# Mutating a minibinder against a hemerythrin-like protein

The target was a hemerythrin-like domain-containing protein from Pseudomonadota. The site was a mostly helical surface, rich in charged and polar side chains with small hydrophobic ones between them.

Target sequence: MLKACHERIAAQCATLAKLSAHLPSHGADEQARQAARNIMRYFDVAGPHHHADEEEDLFPLLMVEGQRLRSPVVEVIASLLDEHRSLEASWAQLRAVLADIAQGQVRPIERAWTDSFADAYRRHIAVEEDQVLVFAQACLDRQQLARLSAAMVARRAVASH

Starting 63-residue binder: SKEKVEEFREILKGSELEKEFLEVLARYEEAEKKGSPPAEFPFILLQDLADFYKFMNPAKFPQ

All structures and binding effects here were computed, not measured. Each step mutated the baseline, meaning the best design up to that point.

## The middle of helix 3

Where Leu45→Met/Phe52→Trp was made, the binder's predicted affinity dropped, and no reliable pose emerged. Binder Leu45 had rested against target Gln31, Gln34 and Ala35, with a backbone hydrogen bond to Asn38. Binder Phe52 had lain against target Arg41, Tyr42, Val45 and Ala46. Both replacements were still hydrophobic, so shape may have been the problem.

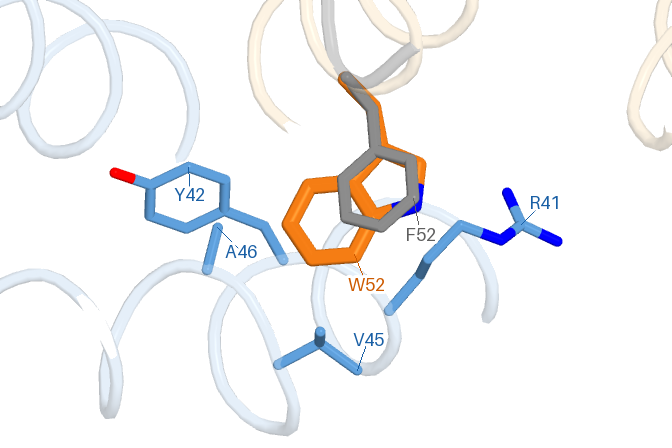
Phe52→Trp overlaid on the baseline pose near target Arg41, Tyr42, Val45 and Ala46, with the old side chain gray, the new one orange and target residues blue. The close-ups each come from a single predicted structure, whose polar contacts are dashed; the text follows the consensus of the predictions, so the two can differ.

Here's my read on Phe41→Tyr/Leu49→Tyr: probably a large loss in predicted affinity. Binder Phe41 had nestled among target Lys18, His22, Gln31 and Ala35, while binder Leu49 only grazed target Gln34, Asn38 and Arg41. The variant could not be placed convincingly. An added hydroxyl at 41 or a bulky ring at 49 might have crowded the interface.

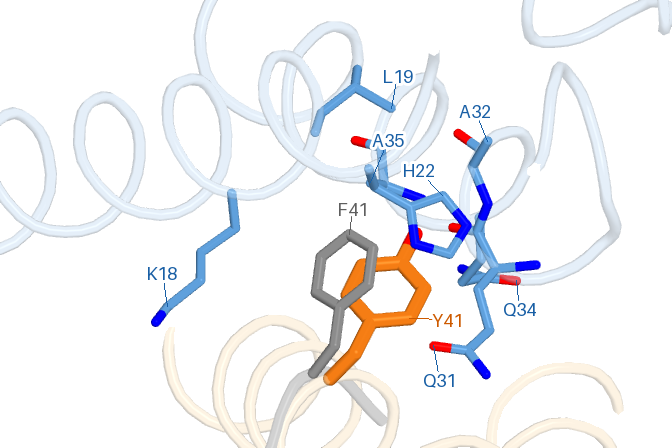
Phe41→Tyr overlaid on the baseline pose near target Lys18, His22, Gln31 and Ala35.

## Helix 2 and its neighbors on helix 3

Per the model, Glu20→Gln/Phe41→Thr probably lowered affinity for the target. Binder Glu20 had formed salt bridges with target Arg37 and Arg41 and a hydrogen bond to Gln34. In the variant's shifted pose, Gln20 lay against target Ala150 and Val153, binder Leu49 also reached Val153, and Thr41 just brushed target Val45. Removing a charge and a ring together apparently unseated the binder.

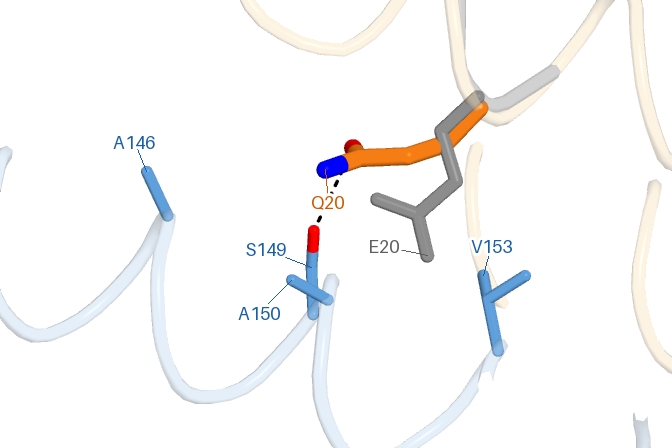
Glu20→Gln near target Ala150 and Val153, with the old binder overlaid on the new pose.

With Glu20→Asn/Leu45→Gln introduced, computed affinity fell sharply, leaving no dependable pose. Asparagine is short and neutral, so it could not reproduce Glu20's salt bridges. Glutamine at binder position 45 also put a polar amide where leucine had covered target Ala35. Either could have been costly.

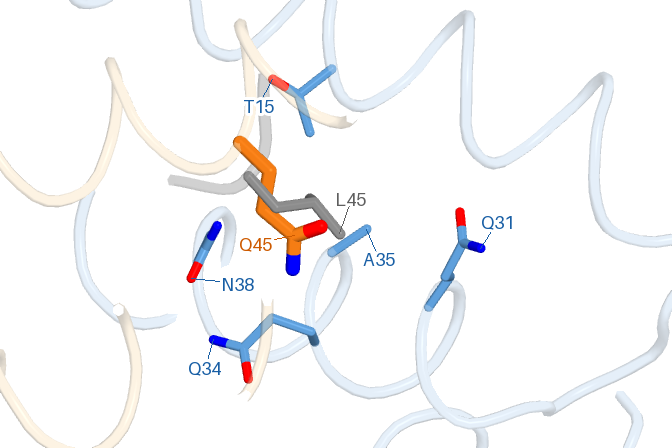
Leu45→Gln overlaid on the baseline pose near target Gln31, Gln34, Ala35 and Asn38.

Where Leu17→Glu/Phe41→Lys was made, predicted affinity plunged, and the docking became uncertain. Binder Leu17 had only skimmed target Arg41, and any benefit from an acid there did not show. Lysine at binder position 41 swapped a flat ring for a positive charge, which target Lys18 may have repelled.

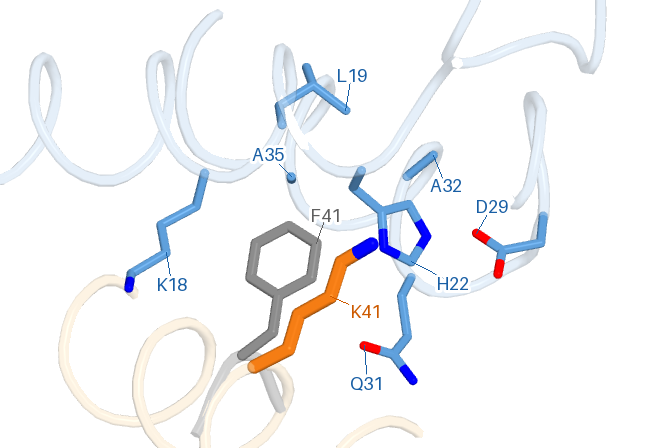
Phe41→Lys overlaid on the baseline pose near target Lys18, His22 and Gln31.

My read on Val24→Ala/Phe41→Arg: probably another large loss in modelled affinity, again without a trustworthy pose. Alanine offered less surface than binder Val24 had set against target Gln34. Arginine, like lysine, would have brought positive charge close to target Lys18.

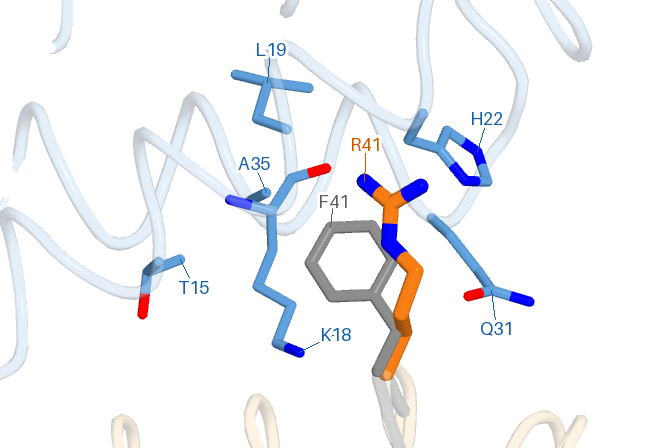
Phe41→Arg overlaid on the baseline pose near target Lys18, His22 and Ala35.

## The ends of helix 3 and the contacts around them

Per the model, Glu40→Pro/Phe41→Ser probably cut affinity severely. No clear pose was found. Proline removed the acid that had paired with target Lys18 and may have disturbed the helix, while serine was too small to fill the space Phe41 had occupied.

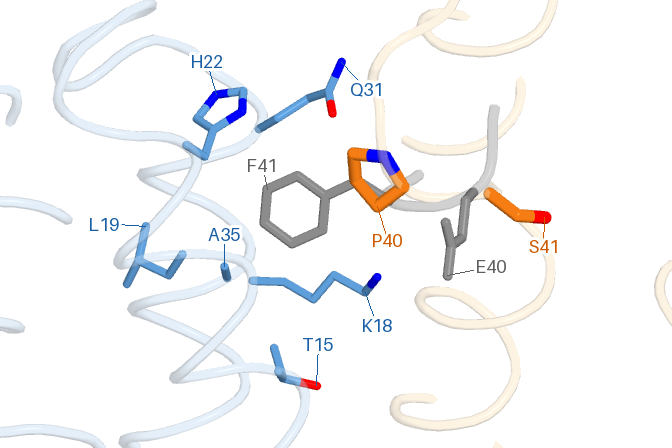
Glu40→Pro/Phe41→Ser overlaid on the baseline pose near target Lys18, His22 and Gln31.

With Val24→Met/Asp51→Glu introduced, predicted affinity fell steeply, and the binder had no settled placement. Binder Asp51 had formed a salt bridge with target Arg8, and Val24 had leaned on target Gln34. Both mutations kept the chemistry but lengthened the side chain, and the old contacts do not explain so large a loss.

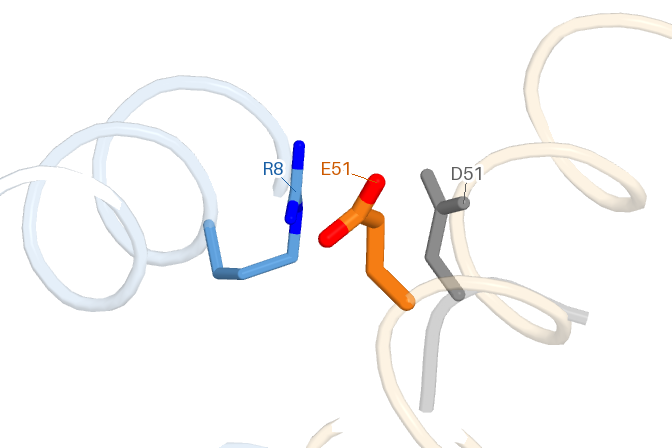
Asp51→Glu overlaid on the baseline pose beside target Arg8.

Where Val24→Arg/Pro58→Gln was made, computed affinity dropped a long way, with no credible pose. Arginine at binder position 24 would have sat near target Arg33 and Arg37, a plausible source of repulsion. Binder Pro58, in the loop after helix 3, had rested on target Val153 and Arg156, and glutamine lacked its rigidity.

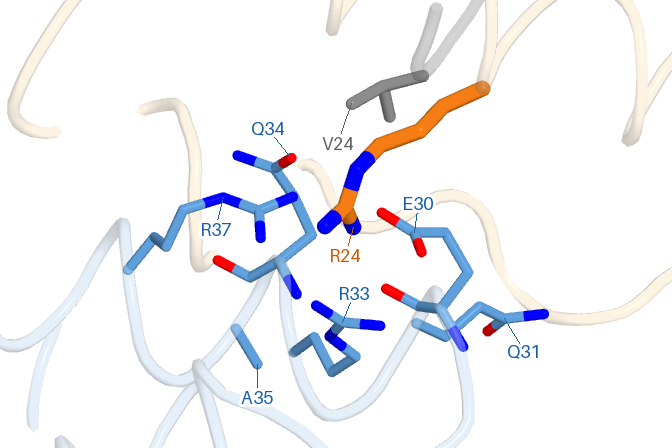
Val24→Arg overlaid on the baseline pose near target Arg33, Gln34 and Arg37.

Here's my read on Glu20→Gln/Pro58→Ile: probably a large loss in predicted affinity. The pose was unresolved. Isoleucine kept binder position 58 hydrophobic but gave up proline's ring, and glutamine again removed the charge facing target Arg37 and Arg41.

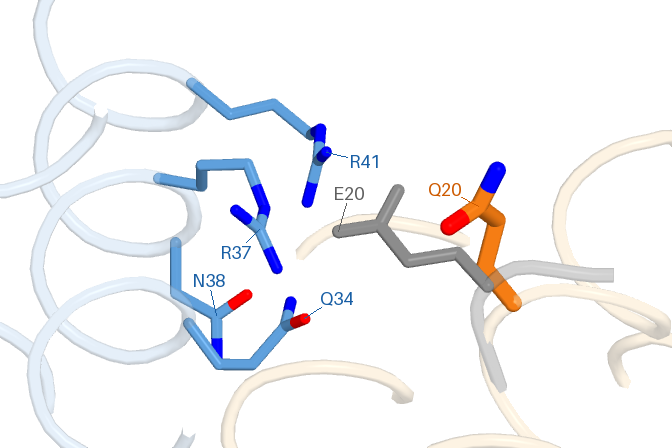
Glu20→Gln overlaid on the baseline pose near target Gln34, Arg37 and Arg41.

Per the model, Phe55→Glu/Met56→Glu probably boosted affinity greatly, and this became the baseline. Binder Phe55 had made only glancing contact with target Arg8 and Arg156. After a shift in pose, Glu55 lay against target Cys5, Arg8 and Tyr42, hydrogen bonding to the tyrosine. Binder Glu56 kept methionine's contacts with target Val45, Ala46 and His49, and added a hydrogen bond to His49 and a salt bridge with Arg156.

Glutamate likely suited this arginine-flanked patch because its carbon chain could still pack while its carboxylate reached polar partners. Neither mutation was tried alone, so the credit belongs to the pair.

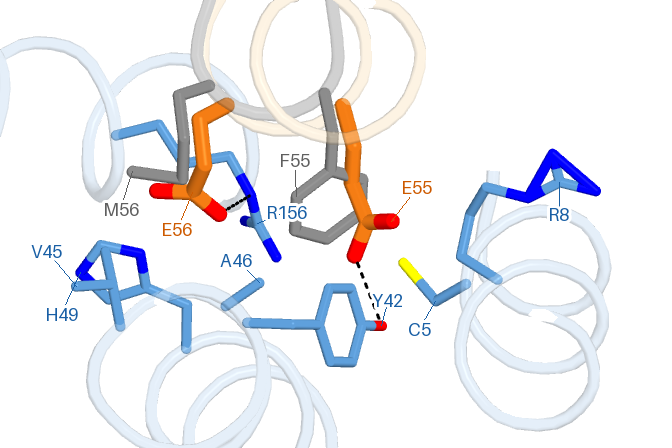
Phe55→Glu/Met56→Glu with target Cys5, Arg8, Tyr42, His49 and Arg156.

## Along the binding face of helix 3

With Asp51→Phe/Phe52→Val introduced, predicted affinity fell far below the new baseline, and no reliable pose remained. Phenylalanine could not replace binder Asp51's salt bridge with target Arg8. Valine was probably too short to span the patch around target Tyr42 and Val45 that Phe52 had covered.

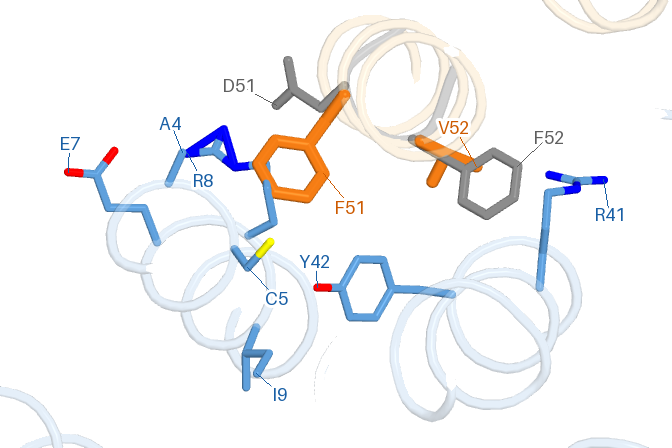
Asp51→Phe/Phe52→Val overlaid on the baseline pose near target Arg8, Arg41 and Tyr42.

Where Phe41→Thr/Asp48→Thr was made, modelled affinity declined. In this baseline, binder Phe41 had touched target Lys18, Leu19, His22, Gln31 and Ala35, but Thr41 reached only Gln31. Binder Thr48 still touched target Gln12 and gained a hydrogen bond to Asn38, but lost aspartate's hydrogen bonds to Gln12 and Thr15. Binder Leu49 picked up target Asn38, while Leu45 let go of Gln31. The new contacts seemingly did not repay those lost.

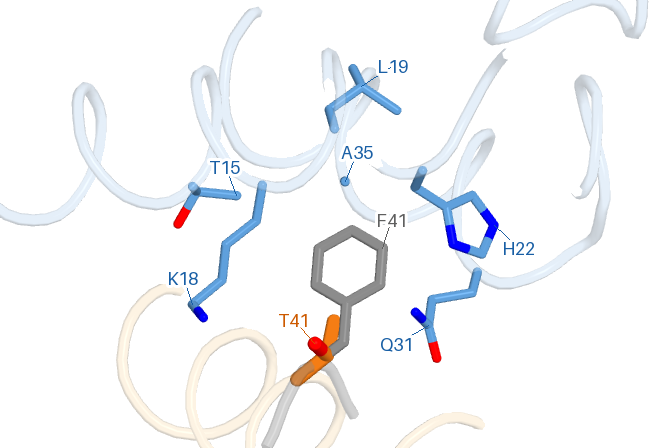
Phe41→Thr with target Lys18, Leu19, His22, Gln31 and Ala35.

My read on Pro38→Asp/Pro42→Ile: probably a gain in predicted affinity, and both mutations were carried forward. Binder Pro38 had no consistent partner, whereas Asp38 hydrogen bonded to target Gln31, despite lying near the similarly charged target Asp29. Ile42 kept proline's contact with Gln31. Binder Arg27 gained a hydrogen bond to target Gln31 and binder Asp48 one to target Asn38, while binder Glu40 lost its salt bridge with target Lys18. The added hydrogen bonds may explain the gain, as might replacing prolines in the helix.

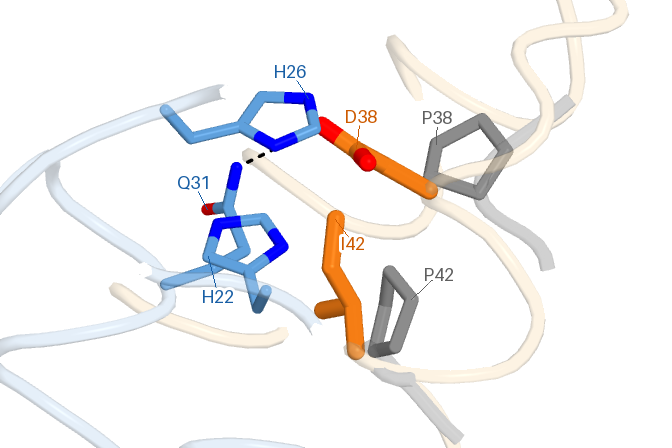
Pro38→Asp/Pro42→Ile with target His22, His26 and Gln31.

## Across the interface

Per the model, Glu20→Leu/Glu55→Pro probably lowered affinity drastically, with no convincing pose. Leucine could not pair with target Arg37 and Arg41 as binder Glu20 had. Proline removed binder Glu55's hydrogen bond to target Tyr42 and may have distorted the end of helix 3.

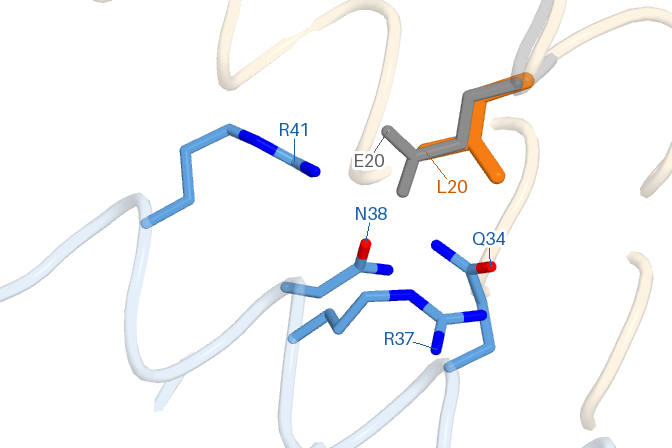
Glu20→Leu overlaid on the baseline pose near target Gln34, Arg37 and Arg41.

With Phe41→Arg/Ile44→Val introduced, computed affinity fell heavily. Both binder positions had touched target Lys18, and both ended up elsewhere. The binder's Arg41 met target Val45 and hydrogen bonded to the backbone of Ala159, while its Val44 lay on target Arg41, Val45 and Ala46. Binder Arg27 lost its salt bridge with target Glu30 and its hydrogen bond to Gln31. I would infer that the original seat no longer suited the binder.

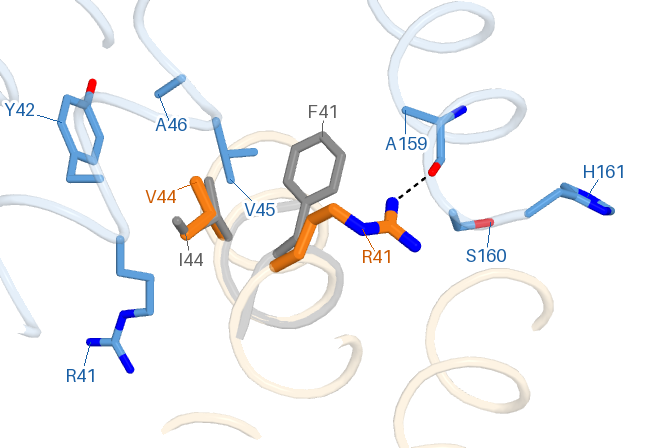
Phe41→Arg/Ile44→Val near target Arg41, Val45, Ala46 and Ala159, with the old binder overlaid on the new pose.

## What the predictions favor

The best design carried Pro38→Asp/Pro42→Ile/Phe55→Glu/Met56→Glu. Its predicted binding was far better than the starting binder's, with a confidently modelled interface.

Final sequence: SKEKVEEFREILKGSELEKEFLEVLARYEEAEKKGSPDAEFIFILLQDLADFYKEENPAKFPQ

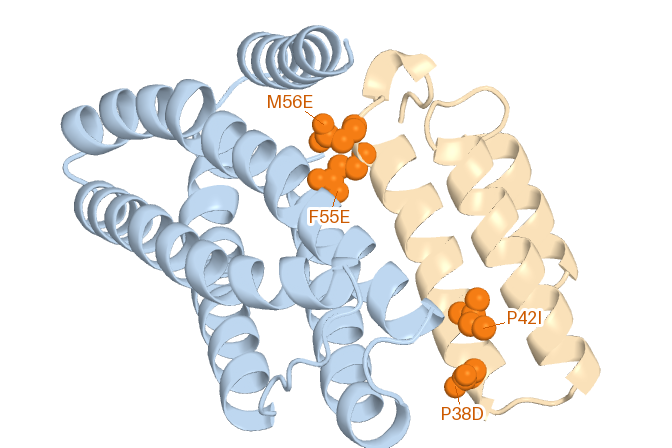
The final complex, with the target pale blue, the binder pale orange and side chains that differ from the start as orange spheres.

Since mutations always came in pairs, preferences at single positions are inferences. The predictions favored a hydrophobic spine on binder helix 3: Phe41 by target His22 and Ala35, Leu45 by target Gln34 and Ala35, and Phe52 by target Tyr42 and Val45. Compact Val24 and Pro58 flanked it.

Around that spine, they favored acids with specific partners. Binder Glu20 faced target Arg37 and Arg41, Asp48 faced target Gln12, Thr15 and Asn38, and Asp51 faced target Arg8. Binder Glu55 and Glu56 served target Tyr42, His49 and Arg156, while binder Asp38 and Ile42 met target Gln31.

The predictions argued against neutralizing binder position 20, resizing the spine's side chains, or putting positive charge at binder position 24 or 41. Every variant that replaced Phe41 fared worse, even with tyrosine, so I would keep that ring.